# Reading replacements in an antibody Fv against a YtkA-like protein

The target is a YtkA-like domain-containing protein from Solibacillus: MKRLLLTVLLLTGCSAQANETLDVTLNASKSELEAFEPVTITATVMYNGKPIQNDVEIEFELINPTGNAIGSVTPDTSGDGKYAIETSFDGTGIYKVISHVSYGQLHEMPEIEVKLK

The starting Fv is: VH: EVQLVESGGGLVQPGGSLRLSCAASGFSFRMAYMNWVRQAPGKGLEWVGEIGPSYYDSTTHYAESVKGRFTISRDDSKNSLYLQMNSLKTEDTAVYYCARLQPPFLVKLTKKPQKDPWGQGTTVTVSS VL: DIVMTQTPLSLSVTPGQPASISCKSSQSLENSFGDSSLNWVLQKPGQSPQRLIYEASNRDSGVPDRFSGSGSGTDFTLKISRVEAEDVGVYYCMQTQDLPTFGQGTKLEIK

Computed backbone of the complex, before any changes:
Amino acid sequence: MKRLLLTVLLLTGCSAQANETLDVTLNASKSELEAFEPVTITATVMYNGKPIQNDVEIEFELINPTGNAIGSVTPDTSGDGKYAIETSFDGTGIYKVISHVSYGQLHEMPEIEVKLK
Amino acid sequence: EVQLVESGGGLVQPGGSLRLSCAASGFSFRMAYMNWVRQAPGKGLEWVGEIGPSYYDSTTHYAESVKGRFTISRDDSKNSLYLQMNSLKTEDTAVYYCARLQPPFLVKLTKKPQKDPWGQGTTVTVSS
Amino acid sequence: DIVMTQTPLSLSVTPGQPASISCKSSQSLENSFGDSSLNWVLQKPGQSPQRLIYEASNRDSGVPDRFSGSGSGTDFTLKISRVEAEDVGVYYCMQTQDLPTFGQGTKLEIK
Repeated sequence: MKRLLLTVLLLTGCSAQANETLDVTLNASKSELEAFEPVTITATVMYNGKPIQNDVEIEFELINPTGNAIGSVTPDTSGDGKYAIETSFDGTGIYKVISHVSYGQLHEMPEIEVKLK
Repeated sequence: EVQLVESGGGLVQPGGSLRLSCAASGFSFRMAYMNWVRQAPGKGLEWVGEIGPSYYDSTTHYAESVKGRFTISRDDSKNSLYLQMNSLKTEDTAVYYCARLQPPFLVKLTKKPQKDPWGQGTTVTVSS
Repeated sequence: DIVMTQTPLSLSVTPGQPASISCKSSQSLENSFGDSSLNWVLQKPGQSPQRLIYEASNRDSGVPDRFSGSGSGTDFTLKISRVEAEDVGVYYCMQTQDLPTFGQGTKLEIK
């Protein structure tokens, strides 16, 4: 009984070694804004713990407070795995920004909220 | 390098069908609004139709002159845009361009938006 | 549909002289930020169209500074401060406020 449990644990542990990791962190320079106040949205893209700049497909999707898509934009890169836009919003409520990131077969879609007062 | 390349143009008789393709590279095709624009010989540019991103259900819109006869589709796995043209008329004779034309943002960007590329065009001739 | 009306439809200019093209829309193209979804597109002889100006006044990368766009709402102007031989072609205004529509085009020639 105890030997079978150890065998099962070893088998589950072996599958993790083949995984590549794409980690994307999305950040806003300010989380609560006035209308027309500029904000910078930055994605930091890491592959196996290292920033990547090459062969990354990335788009920022913008969602208004009623849940409707209001557009997408390819961010600029400043190096070190960072991709950013500077933008502003004209209405009150909670906007969402979704970062669509692909690197090879890996895909990540982190999102953040920005509140307009 | 951002690039759009059309293909599939040719000579076809009235009432015939033809399928155009547009191969895209250098930008996020799956998030793009893709368009077909045509130009009849000696004439100006005429918008034909659009297809939105698959993320937004790939919604299509058509110019009245082609509605019901033309169908726009996309294959994001191949970065490809298609125009199926049925019941062709002599008035459909034109150079066909694919282009990325984005709808207006409801937000203000402080940096220049991504360029809206156009392809080189493919010629469709509808003649008996 | 938003109707775009260009004037003139043809323009013949001596090299080094200015040129001006007008575009009027049947509806306002202006948003709450004061930007207008008006583009200027050039088609040089034998070439595909290329965008010169977006949001009425912003030049695309690589477009010479002798090109300038102005206007808002329904009335727009493209100016070329000093026309050069390479500027020949057909200029279109195009709106993207709604489903895209084009003006009739203005053919620019060197005389």

The site consists of strands and nearby loops, mainly within target V56–D90 and around H100. It mixes acidic side chains with nonpolar ones. Binder residues are marked VH or VL, and numbering is sequential along each chain rather than by an antibody scheme. All structures and binding effects here are computed, and none has been tested experimentally.

Each step alters the working design, the best variant so far.

## VH M31→A and V107→T

Problem: The start has no reliable pose from which to read contacts. What follows from shortening VH M31 in CDR-H1 and making VH V107 in CDR-H3 polar?

Solution: The pair underperforms in silico and is dropped. Its pose is also uncertain, so contacts offer no explanation.

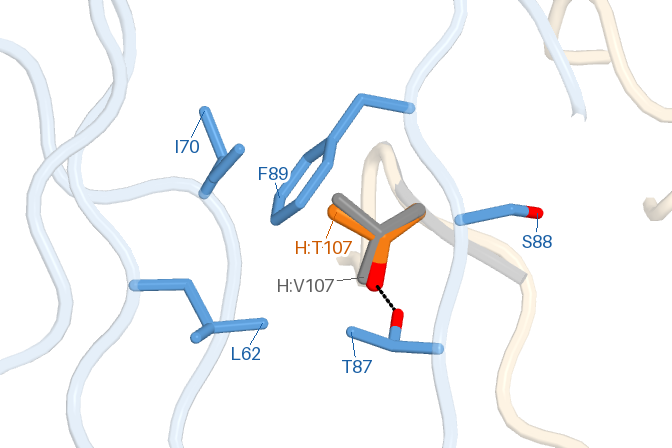
VH V107→T is shown near target I70 and F89, with the old side chain gray, the new one orange and target residues blue. Here and below, any dashes link polar atoms that lie close in one sampled model; the text goes by what most predictions agree on, which may be fewer bonds.

## VH R30→K and Y56→L

Problem: VH R30→K keeps a positive charge in CDR-H1, while VH Y56→L removes a ring and hydroxyl from CDR-H2. How do they fare?

Solution: Predicted binding is weaker, again without a dependable pose. The start is retained.

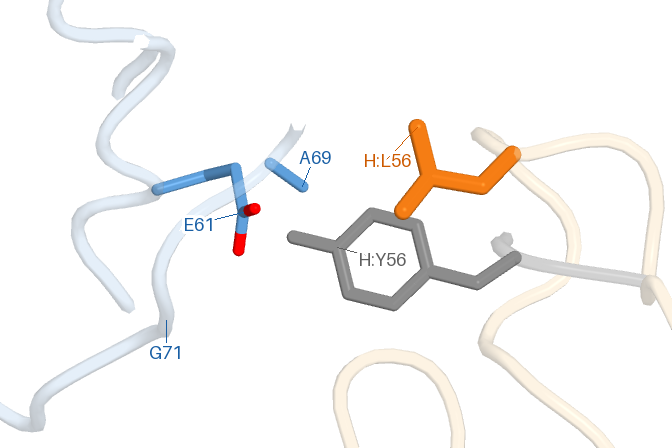
VH Y56→L appears beside target E61, A69 and G71.

## VH S28→A and VL F33→L

Problem: Does it matter if VH S28 in CDR-H1 loses its hydroxyl and VL F33 in CDR-L1 its ring?

Solution: The variant scores about level with the start and remains unplaced. Neither replacement is kept.

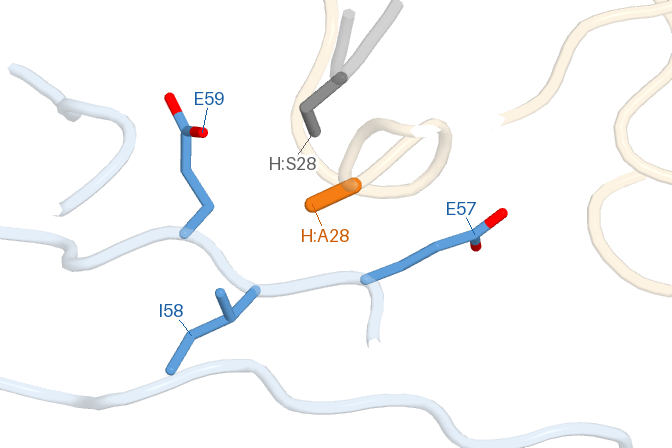
VH S28→A appears beside target E57, I58 and E59.

## VH F105→R and K111→G

Problem: What if CDR-H3 trades a ring for a positive charge, and a lysine for flexible glycine?

Solution: This scores below the start, which stays. No trustworthy pose emerges to show why.

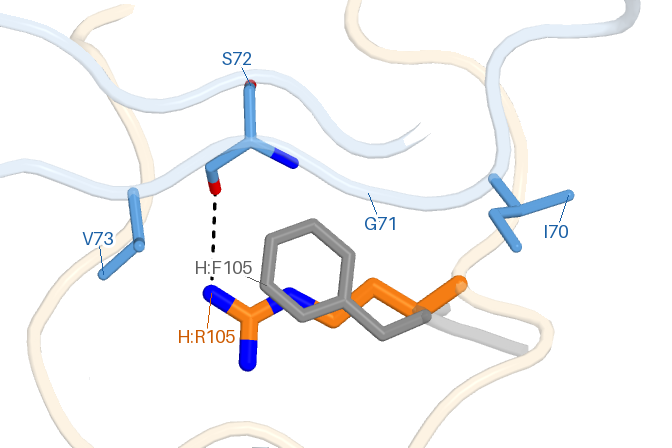
VH F105→R is shown with target G71, S72 and V73.

## VH L109→V and VL Q97→W

Problem: A CDR-H3 leucine becomes a shorter valine, and a CDR-L3 glutamine a bulky tryptophan. What happens?

Solution: Predicted binding is far stronger, and both enter the working design. The Fv now has a defined pose, with VH V109 against target V73 and T87, while VL W97 makes no consistent target contact. Compact, strand-favoring valine may suit these strands, but neither replacement is tested alone.

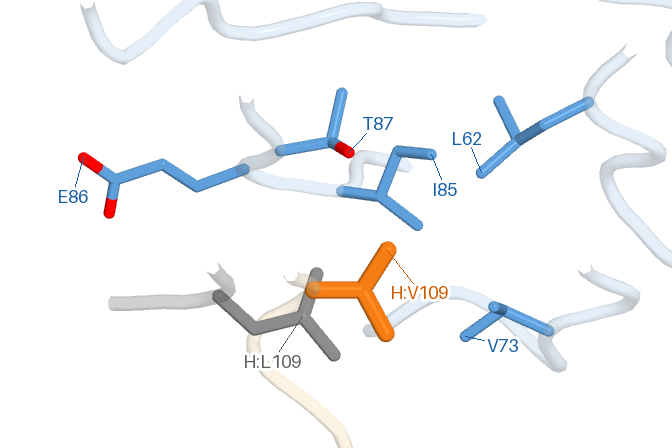
VH L109→V is shown with target V73, I85 and T87.

## VH V109→P and VL F33→Q

Problem: VH V109 touches target V73 and T87, and VL F33 rests against target F36, S88, F89 and D90. How do proline and glutamine compare?

Solution: They score far below the working design and are discarded. The pose becomes uncertain again. Proline may distort the CDR-H3 backbone and glutamine may sacrifice nonpolar packing, though their effects cannot be separated.

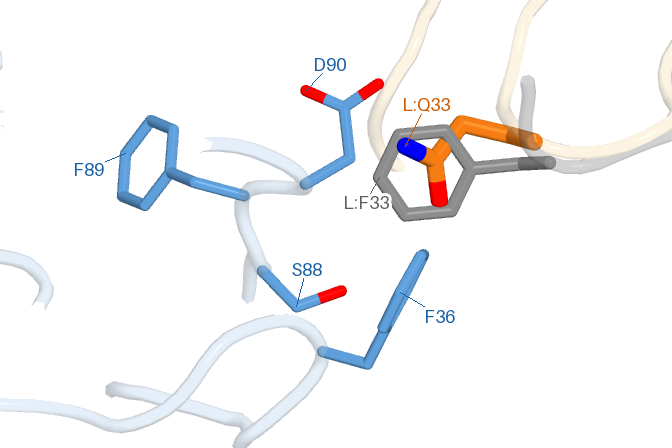
VL F33→Q, laid onto the earlier design's pose, appears near target F36, S88, F89 and D90.

## VH S28→H and F105→L

Problem: VH S28 meets target E59, and VH F105 lies across target G71, S72 and V73. What comes of enlarging the first and shrinking the second?

Solution: The pair outperforms the working design in silico and is carried forward. VH H28 contacts target E57, I58 and H100, hydrogen-bonding to the I58 backbone. VH L105 retains only target G71, and VH Q114 gains a hydrogen bond to target T74. Histidine's reach may help, but the credit belongs to the pair.

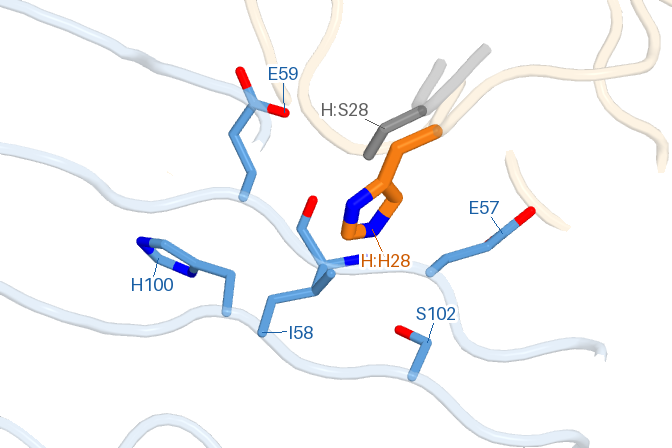
VH S28→H is shown with target E57, I58 and H100.

## VH Y55→M and Y56→L

Problem: VH Y55 touches target E61, H100 and M109, while VH Y56 hydrogen-bonds to target E61 and touches A69. How do nonaromatic side chains do here?

Solution: Predicted binding weakens, so the tyrosines stay. VH M55 keeps only target H100, and VH L56 touches target E61 and H100 without the hydrogen bond. The glutamate probably prefers a polar partner.

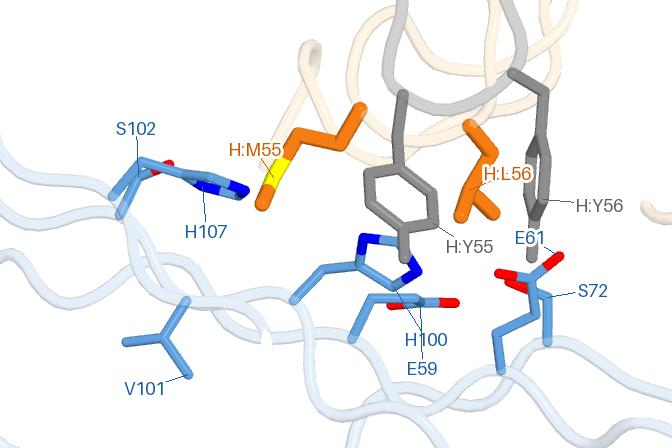
VH Y55→M and Y56→L appear near target E61 and H100, with the old binder laid onto the new pose.

## VH F27→R

Problem: VH F27 only grazes target E57. Does a positive charge make a difference?

Solution: The prediction is essentially unchanged, and phenylalanine stays. Arginine also just brushes target E57. Contacts shift elsewhere, including a new salt bridge from VH R30 to that glutamate, without net benefit.

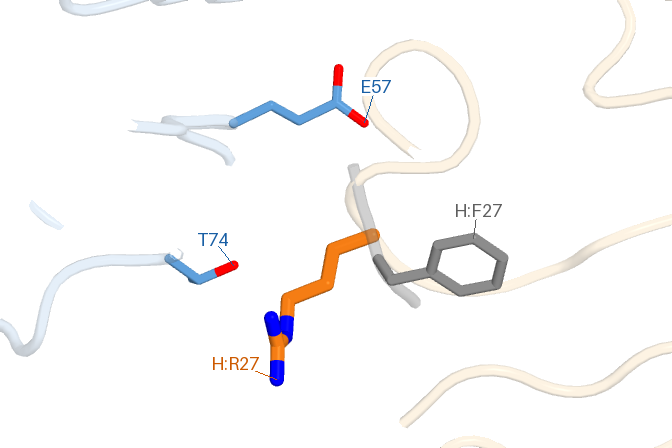
VH F27→R appears beside target E57 and T74.

## VH L106→M

Problem: VH L106 lies against target I70, and their backbones share a hydrogen bond. What does methionine change?

Solution: It scores about the same and is not adopted. Both interactions persist, suggesting that either nonpolar side chain supports the backbone pairing.

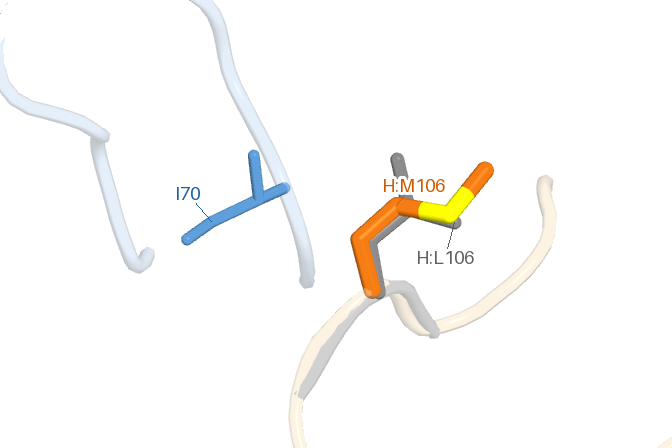
VH L106→M is shown with target I70.

## VH K108→H and V109→R

Problem: The VH K108 backbone hydrogen-bonds to target T87 and S88, and VH V109 touches target V73. How do histidine and arginine fare?

Solution: The variant underperforms by a wide margin in silico and is rejected. Yet VH H108 keeps the backbone bonds, and VH R109 retains target V73 while adding a hydrogen bond to the T74 backbone and a salt bridge with D76. VH Q114 loses its bond to target T74, but the contacts hardly explain so large a drop. A long, charged side chain may be costly to accommodate in valine's place.

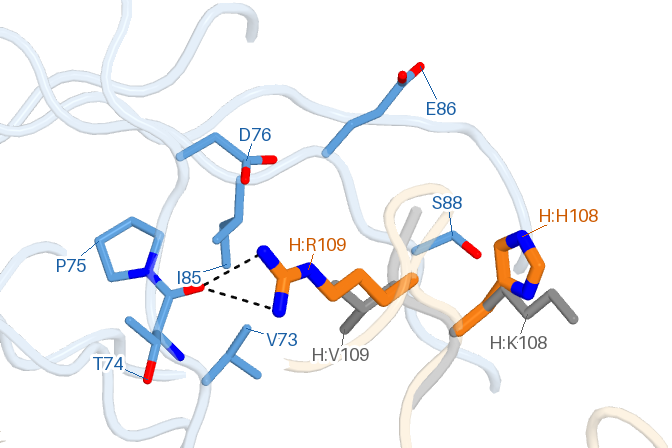
VH V109→R and K108→H appear with target V73, T74, D76 and S88.

## VL F33→H

Problem: VL F33 contacts target F36, S88, F89 and D90. What does a smaller, more polar ring do?

Solution: Predicted binding holds steady, and phenylalanine remains. Histidine touches only target D90, and VL S32 loses its hydrogen bond to that residue. These lost contacts apparently matter little.

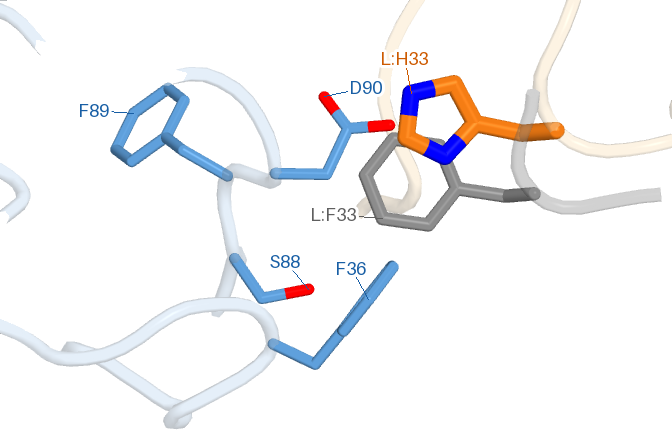
VL F33→H is shown with target F36, S88, F89 and D90.

## VH Y56→R

Problem: VH Y56 hydrogen-bonds to target E61 and leans on A69. How does arginine compare?

Solution: It scores above tyrosine and joins the working design. VH R56 forms a salt bridge with target E61, so complementary charge is a likely reason. Elsewhere, VH R30 gains a salt bridge with target E57, and VH M31 adds packing against target E57 and I58.

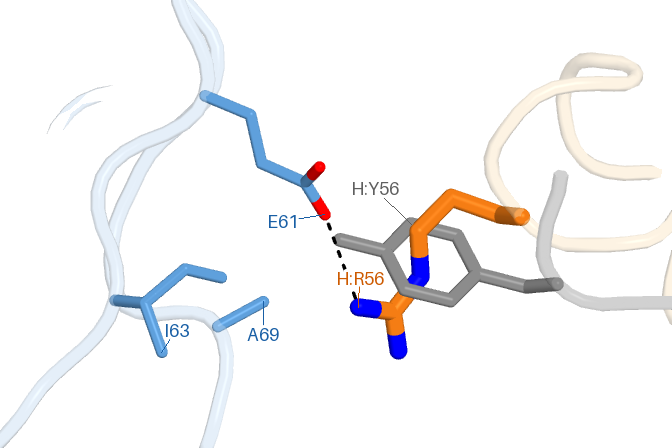
VH Y56→R appears beside target E61 and A69.

## VH H28→R

Problem: VH H28 touches target E57 and hydrogen-bonds to the backbone of target V56 and I58. What does arginine do here?

Solution: Predicted binding is weaker, so histidine stays. VH R28 contacts target E57 and T74 but loses those hydrogen bonds and forms no salt bridge. Bonding geometry seems to matter more here than charge.

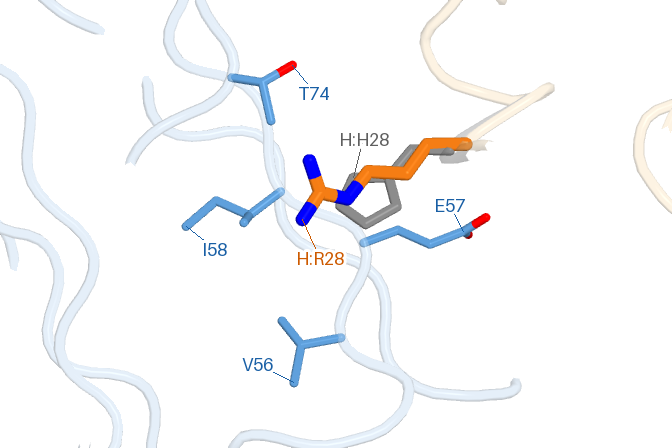
VH H28→R is shown with target V56, E57, I58 and T74.

## VH K111→H and Q114→H

Problem: VH K111 forms a salt bridge with target D76, and both it and VH Q114 hydrogen-bond to target T74. What if both become histidine?

Solution: The variant roughly ties in silico and is not kept. VH H111 merely touches target D76, and VH H114 has no lasting contact. The original polar bonds may do little more than repay the cost of displacing water.

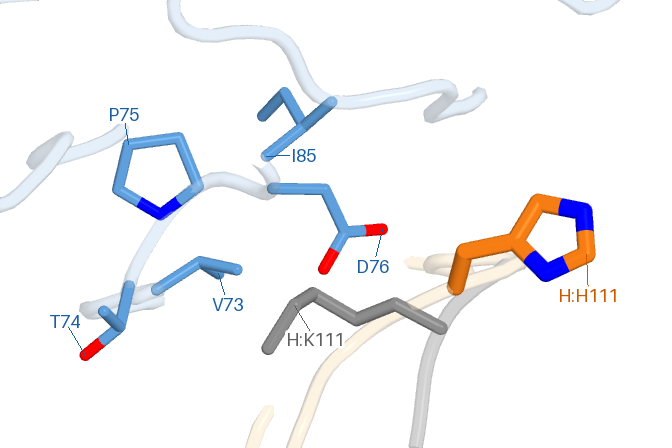
VH K111→H appears beside target T74 and D76.

## VH R56→F

Problem: VH R56 pairs its charge with target E61. What follows from a nonpolar ring?

Solution: Phenylalanine scores below arginine, which stays. It rests against target E61 and A69 without a salt bridge, and VH M31 loses packing. This supports the inference that the glutamate favors a positive partner.

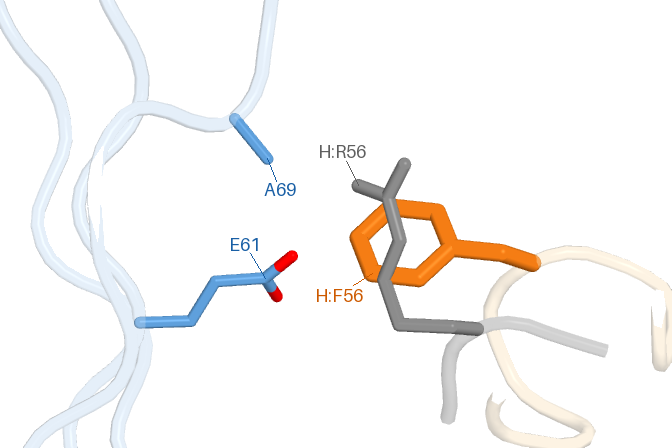
VH R56→F is shown with target E61 and A69.

## The resulting design

The best design overall carries VH S28→H, Y56→R, F105→L and L109→V, plus VL Q97→W. It scores far above the start, with a confidently predicted interface.

Its sequence is: VH: EVQLVESGGGLVQPGGSLRLSCAASGFHFRMAYMNWVRQAPGKGLEWVGEIGPSYRDSTTHYAESVKGRFTISRDDSKNSLYLQMNSLKTEDTAVYYCARLQPPLLVKVTKKPQKDPWGQGTTVTVSS VL: DIVMTQTPLSLSVTPGQPASISCKSSQSLENSFGDSSLNWVLQKPGQSPQRLIYEASNRDSGVPDRFSGSGSGTDFTLKISRVEAEDVGVYYCMQTWDLPTFGQGTKLEIK

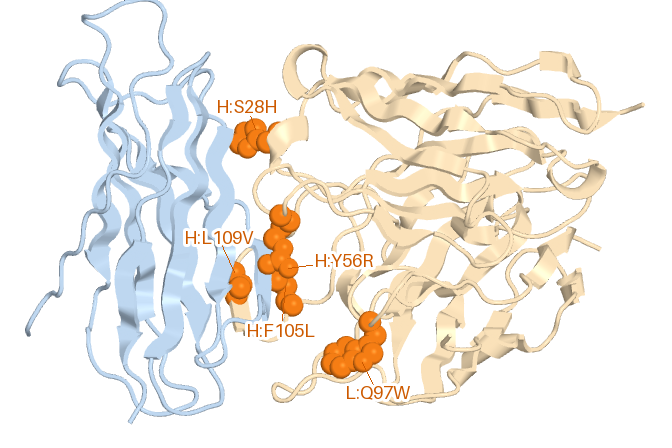
The whole complex shows the target in pale blue and the binder in pale orange, with side chains that differ from the start as orange spheres.

## What this target wants

The predictions favor a CDR-H3 whose backbone pairs with the target's strands: VH L106 with target I70, VH K108 with target S88 and VH T110 with target E86. Compact nonpolar side chains lie between them, VH V107 against target I70 and F89, and VH V109 against target V73.

Along the acidic strand, they favor arginine at VH 56 for target E61 and histidine at VH 28 for the target backbone, accompanied by the charge of VH R30 and the packing of VH M31 and Y55. VH 27, 106, 111 and 114 and VL 33 tolerate at least some change.

The predictions argue against arginine at VH 28 and purely nonpolar side chains at VH 56. Proline and arginine at VH 109 also look best avoided, though that evidence comes from paired replacements.